A tryptophan on a helix, with a methionine and a tyrosine nearby, marks the site where a nanobody (VHH) is modelled against the STAS/SEC14 domain-containing protein of Sphingobium phenoxybenzoativorans. Nothing here is measured: structures and binding effects alike are computed predictions.

Target sequence: MISRDYSDEDGIILVTATGAWNEHDVDQHYEALRLEIAARRETGLPILLLSDVTQAKRQAPAVERRTMWQIEQTFAPGDRLAVLVTDADDKAHVRGLLGKADMAAFSSKIAAQMWLLYEGLEAPR

Starting nanobody: DVQLVESGGGLVQAGGSLRVSCAASGRTSRIIFVGWFRQAPGKEREFVAAIVWSGGSTYYADSVKGRFTISRDSAKNTVYLQMNSLKPEDTAVYYCAAITDRRFLDFFDPSDYDYWGQGTQVTVSS

In silico complex, binder last:
Amino acid sequence: MISRDYSDEDGIILVTATGAWNEHDVDQHYEALRLEIAARRETGLPILLLSDVTQAKRQAPAVERRTMWQIEQTFAPGDRLAVLVTDADDKAHVRGLLGKADMAAFSSKIAAQMWLLYEGLEAPR
Amino acid sequence: DVQLVESGGGLVQAGGSLRVSCAASGRTSRIIFVGWFRQAPGKEREFVAAIVWSGGSTYYADSVKGRFTISRDSAKNTVYLQMNSLKPEDTAVYYCAAITDRRFLDFFDPSDYDYWGQGTQVTVSS
């Protein structure tokens, strides 16, 4: 089951997912997220999102492909997505899936939050 | 090809201060983070502090916050760890390390660091 908690601290959206889910769950989550993102886009600031999947295991390949497609439809240049995992194998796996400078995987929540907010790693003006 | 050399370790009394240095050479323009880690006998290597190479932002483990200060001298490509109010539990080998790959920016995780120094011993006696 995907459980979603939105946080406004420092402008970071926190998404928490637990257990297992299917492609329909992914679609429902991203439809809801896009509504939240649309409201925040009116501020003119980039979207900073922390996806906490530390309570979930590796998803099936079809679910992963659907998730990557949803990410591509949801995030724009200048946005940052940090994925929080607990397992070094899962960190490497997620890094392989993301493959982009604005999307990164972490095993430390503090490092993920600091990366999301770190000005020196932002895209040029 | 980044090379890191630590120096400045030694024996110090509890409550004392010590400054360790990490001299970087080679392709230092590739460095994104420099971090200090420490390893006590029989324990895993633990994060101490990190600094962003170009911007100077700093991060600390809770156990050293307020006592330790990480800094950089960009003219000398050297990162310092000033350790104040030292405790016996700070006794460890201190390693500096660098991250040069933007895909591996988990600076609390030693496995994300692709270059390491040889270490310098810090011993705090009571």

Numbering runs sequentially along each chain, not by an antibody scheme. At the start, the binder's CDR3 loop lays Leu105 against target Trp115 and Phe107 against target Ala111 and Met114, while its aspartates pair with target Lys91 and Arg95. In each round, a script makes one or more swaps in the baseline, the best design so far.

Is swapping binder Gly55 to Phe favourable or unfavourable for binding?

Result: Unfavourable, by prediction. Gly55 in CDR2 only grazes target Tyr118, and the variant has no reliable pose to inspect. The loop may need glycine's flexibility or lack room for a ring.

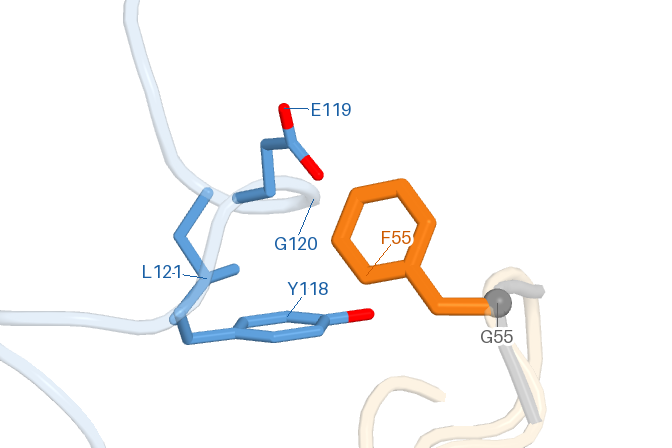
Gly55 to Phe is overlaid on the earlier pose near target Tyr118 and Leu121, with the old side chain gray, the new one orange and target residues blue. Dashes in these pictures mark polar contacts in a single prediction; the text goes by what most predictions agree on, which may be fewer bonds.

Is the binder with Phe107 to Met and Asp109 to Gln an improvement or a regression over the baseline?

Result: A predicted regression. In CDR3, Phe107 rests on target Ala111 and Met114, while Asp109 forms a salt bridge with target Lys91 and a hydrogen bond with target Ser107. The variant's pose is uncertain. Neutral glutamine cannot keep a salt bridge, but this round alone cannot separate the swaps.

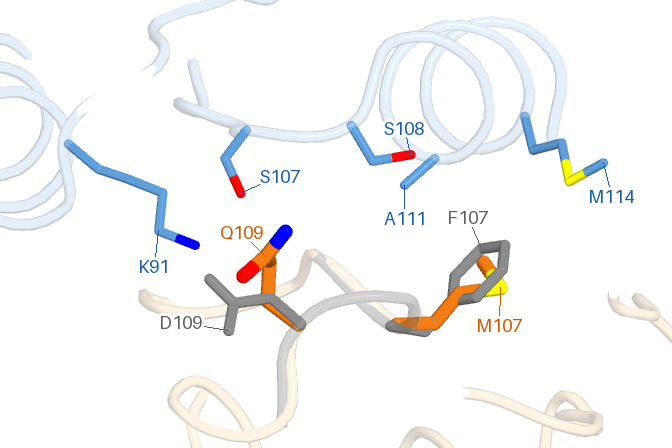
Phe107 to Met and Asp109 to Gln are overlaid on the earlier pose beside target Lys91, Ser107, Ala111 and Met114.

Do binder swaps Ser57 to Thr and Arg103 to Phe improve the fit with the target?

Result: No, predicted binding worsens. Ser57 in CDR2 brushes target Tyr118, and Arg103 in CDR3 hydrogen-bonds through its backbone to target Arg95. Phenylalanine could in principle keep that bond, and without a dependable pose the contacts leave the loss unexplained.

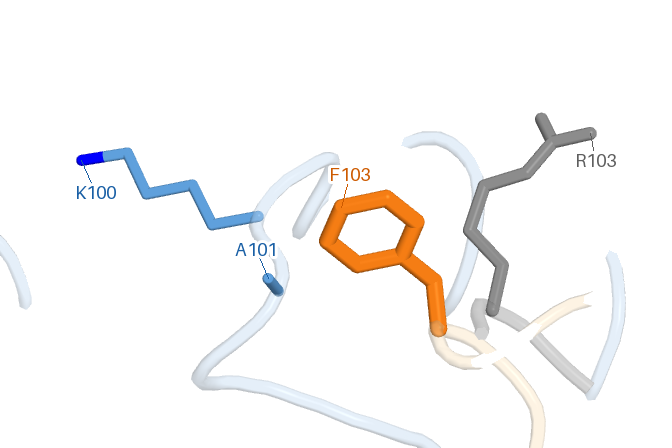
Arg103 to Phe is superimposed on the earlier pose near target Lys100 and Ala101.

Does binder Arg102 to Gln favour or disfavour binding?

Result: Neither; it looks neutral in the prediction, and the baseline stays. This CDR3 arginine has no stable contact with the target, so there may be little to lose. Where the glutamine sits is unresolved.

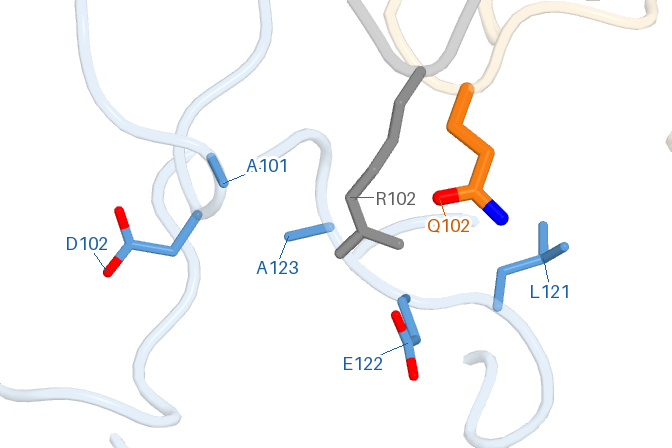
Arg102 to Gln is shown with target Ala101, Leu121 and Glu122.

On its own, is binder Phe107 to Met an improvement or a regression?

Result: Neither; it is predicted to perform on par and is not kept. Although the pose is uncertain, hydrophobic methionine may stand in for the ring against target Ala111 and Met114. This points to Asp109 to Gln as the likely liability in the second round.

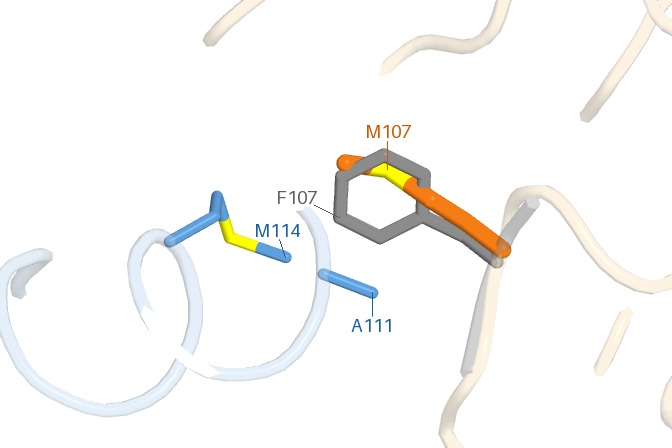
Phe107 to Met is shown beside target Ala111 and Met114.

Does binder Asp106 to Ile improve complementarity at the interface?

Result: No, modelled binding worsens. Asp106 in CDR3 forms a salt bridge with target Lys91, leans on target Phe106 and hydrogen-bonds to the backbone and side chain of target Ser107. The variant cannot be placed reliably, but isoleucine's side chain can make none of those polar bonds, which probably explains the loss.

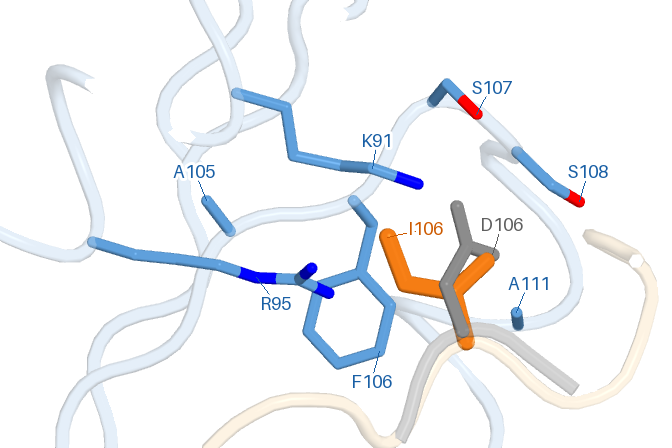
Asp106 to Ile is overlaid on the earlier pose among target Lys91, Phe106 and Ser107.

Are binder swaps Val52 to Gly and Ser54 to Lys favourable or unfavourable?

Result: Unfavourable for predicted binding. In CDR2, Val52 lies against target Tyr118, while Ser54 has no lasting contact. No clear pose emerges. Glycine removes a hydrophobic side chain and may loosen the loop, though the lysine could also be responsible.

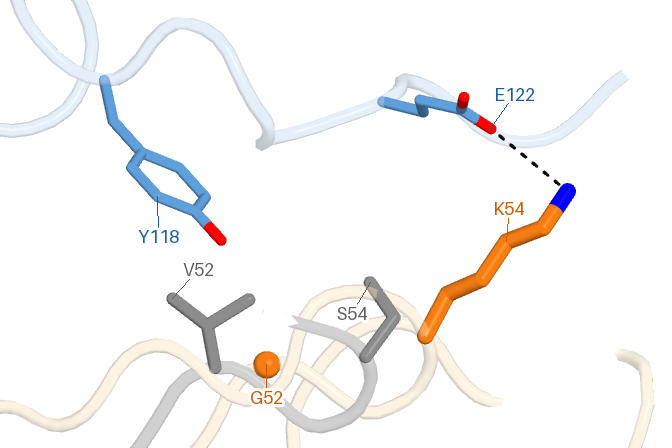
Val52 to Gly and Ser54 to Lys are shown with target Tyr118 and Glu122.

Is the binder with Val52 to Met and Leu105 to Met an improvement or a regression?

Result: A large predicted improvement, and the new baseline. Met52 keeps valine's contact with target Tyr118 and adds Met114; Met105 keeps leucine's contact with target Trp115 and adds Tyr118. Elsewhere, binder Ile32 now meets target Tyr118, binder Tyr59 meets target Ile110, and the backbone of binder Arg102 hydrogen-bonds to target Trp115. Long, flexible methionines plausibly mould to this hydrophobic surface, though neither can be credited alone.

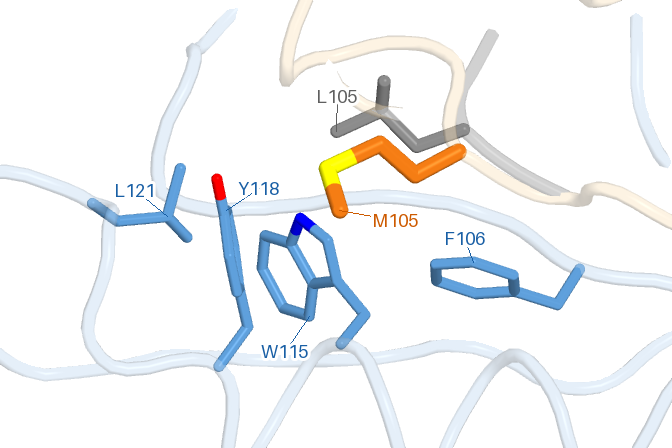
Leu105 to Met is shown among target Phe106, Trp115, Tyr118 and Leu121.

Do binder swaps Arg103 to Asn and Phe107 to Thr make the surfaces more complementary?

Result: No, predicted binding worsens sharply. In this baseline, Arg103 rests against target Ala101, and Phe107 still covers target Ala111 and Met114. The variant has no trustworthy pose. Since methionine is tolerated at binder position 107, threonine may be too short and polar, but the asparagine could contribute too.

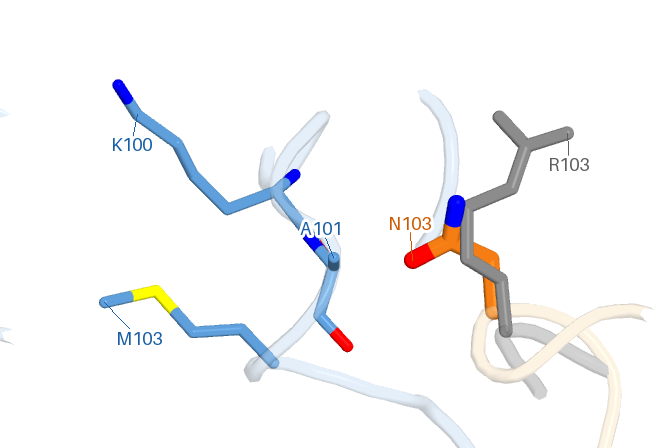
Arg103 to Asn is shown near target Lys100, Ala101 and Met103.

Is binder Tyr59 to Val favourable or unfavourable for binding?

Result: Unfavourable, as computed. The CDR2 tyrosine contacts target Ile110, whereas valine contacts target Met114. The salt bridge between binder Asp112 and target Lys91 also disappears, suggesting that the smaller side chain changes how the nanobody sits.

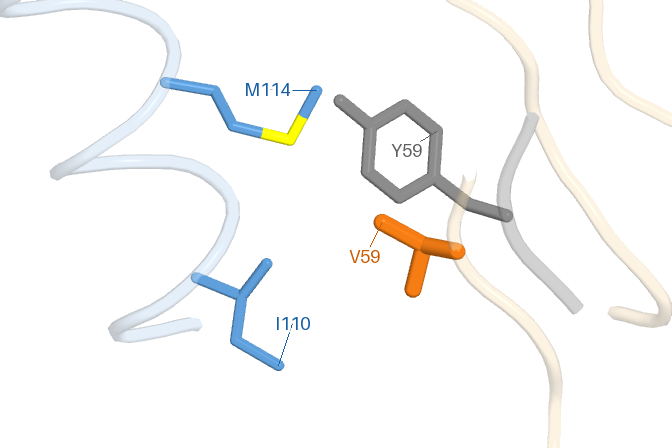
Tyr59 to Val is shown with target Ile110 and Met114.

Do binder swaps Ile32 to Tyr and Phe108 to Pro amount to an improvement or a regression?

Result: A predicted improvement, and both join the baseline. In CDR1, Tyr32 keeps isoleucine's contact with target Tyr118 and also reaches Leu121. In CDR3, Pro108 stays on target Ser108 but gives up Ile110. Binder Met105 gains target Leu121, and binder Asp106 adds a hydrogen bond to the backbone of target Ser108. The tyrosine's reach, a loop stiffened by proline, or both could account for the gain.

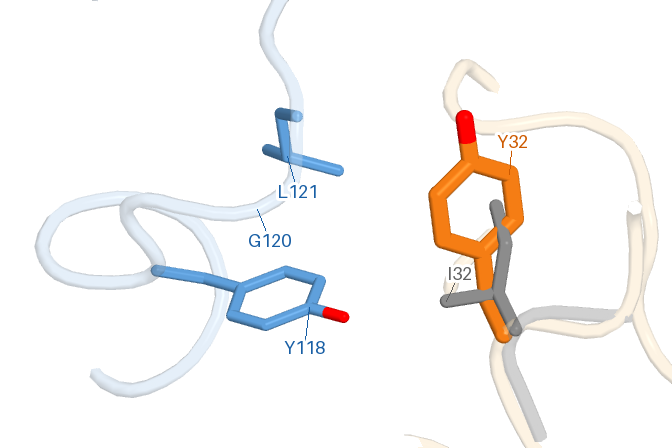
Ile32 to Tyr is shown beside target Tyr118, Gly120 and Leu121.

Do binder swaps Arg102 to Val and Met105 to Val improve the fit at the interface?

Result: No, computed binding is far worse. Position 102 trades its backbone hydrogen bond to target Trp115 and its contact with Leu121 for a contact with Glu122. Val105 touches target Phe106 and Trp115 but loses Met114, Tyr118 and Leu121. Short, branched valines probably cannot span this surface, though each swap's share is unknown.

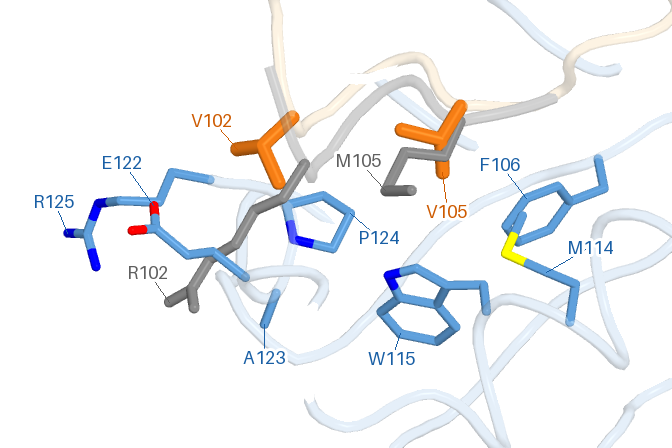
Arg102 to Val and Met105 to Val are shown with target Phe106, Met114, Trp115 and Glu122.

Do binder swaps Tyr32 to Glu and Arg103 to Asp favour or disfavour binding?

Result: They are predicted to disfavour it. Tyr32 lies against target Tyr118 and Leu121, while glutamate only skims Tyr118. Position 103 makes glancing contacts around target Arg95 and Ala101 both before and after. Binder Met105 loses target Leu121, although binder Arg102 gains a hydrogen bond to the backbone of target Ala123. Lost aromatic packing is a plausible cause, but the charge reversal at 103 may matter too.

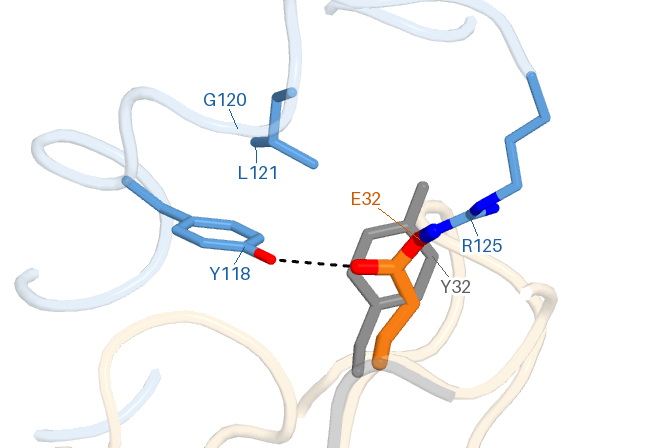
Tyr32 to Glu is shown near target Tyr118, Leu121 and Arg125.

Is binder Arg102 to Phe an improvement or a regression over the baseline?

Result: An improvement in predicted binding, and it is carried forward. The backbone hydrogen bond to target Trp115 survives. Where arginine touches target Leu121, the ring nestles among target Arg80, Trp115, Tyr118, Ala123 and Pro124. A flat aromatic face suits such neighbours, apparently outweighing binder Met105's lost contact with target Leu121.

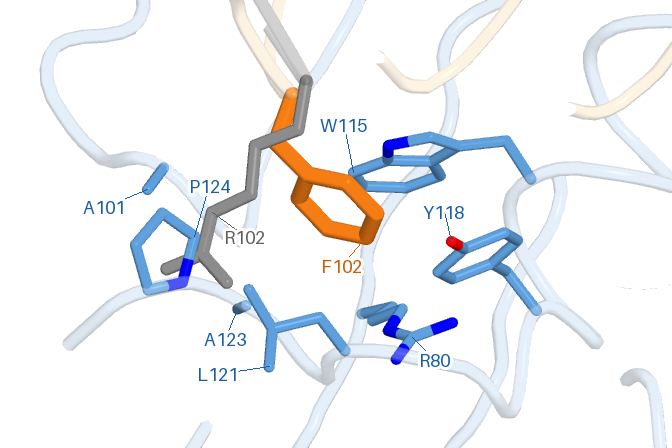
Arg102 to Phe is shown among target Arg80, Trp115, Tyr118, Ala123 and Pro124.

Do binder swaps Phe102 to Leu and Pro108 to Ile improve complementarity?

Result: No, predicted binding falls steeply. Leu102 keeps the backbone bond to target Trp115 and touches Leu121 and Pro124, but lacks the ring's packing against Arg80, Trp115, Tyr118 and Ala123. Ile108 meets target Ser108 as proline does, and binder Met105 gains target Phe106. Losing the aromatic ring, proline's rigidity or both may be to blame.

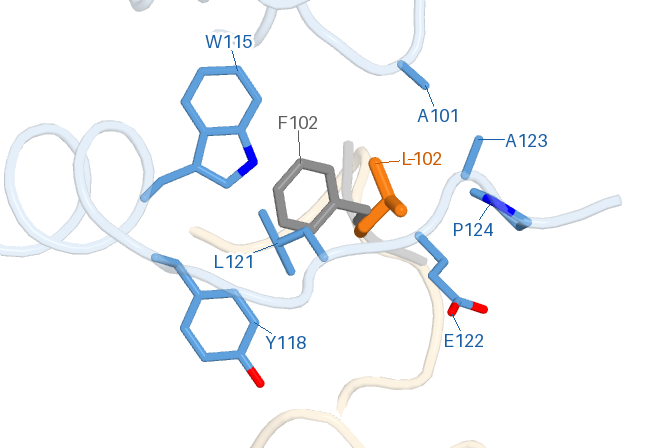
Phe102 to Leu is shown with target Trp115, Tyr118, Leu121 and Pro124.

The best design overall carries Ile32 to Tyr, Val52 to Met, Arg102 to Phe, Leu105 to Met and Phe108 to Pro. Its interface is modelled with confidence, and it is predicted to bind far better than the start.

Final nanobody: DVQLVESGGGLVQAGGSLRVSCAASGRTSRIYFVGWFRQAPGKEREFVAAIMWSGGSTYYADSVKGRFTISRDSAKNTVYLQMNSLKPEDTAVYYCAAITDFRFMDFPDPSDYDYWGQGTQVTVSS

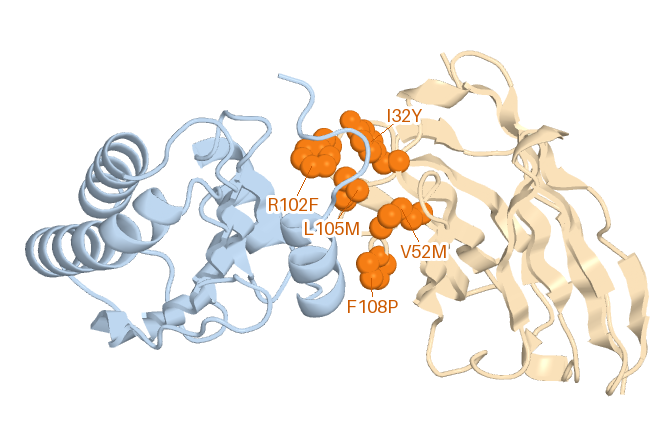
The whole final complex shows the target in pale blue and the binder in pale orange, with side chains that differ from the start as orange spheres.

Against this target, the predictions favour large hydrophobic side chains around its Met114, Trp115 and Tyr118. The clearest single case is phenylalanine at binder position 102. Methionines at 52 and 105 are favoured as a pair, as are tyrosine at 32 and proline at 108. Binder position 59 prefers tyrosine to valine, and 107 accepts phenylalanine or, in the starting design, methionine.

Beside that patch, the predictions favour keeping binder Asp106, Asp109 and Asp112 opposite target Lys91 and Arg95, with the most direct evidence for Asp106. They argue against removing those charges or putting a bulky ring at binder Gly55. On the less certain evidence of paired swaps, they also argue against shrinking the side chains at binder positions 52, 102, 105 and 107, or placing acids at 32 and 103.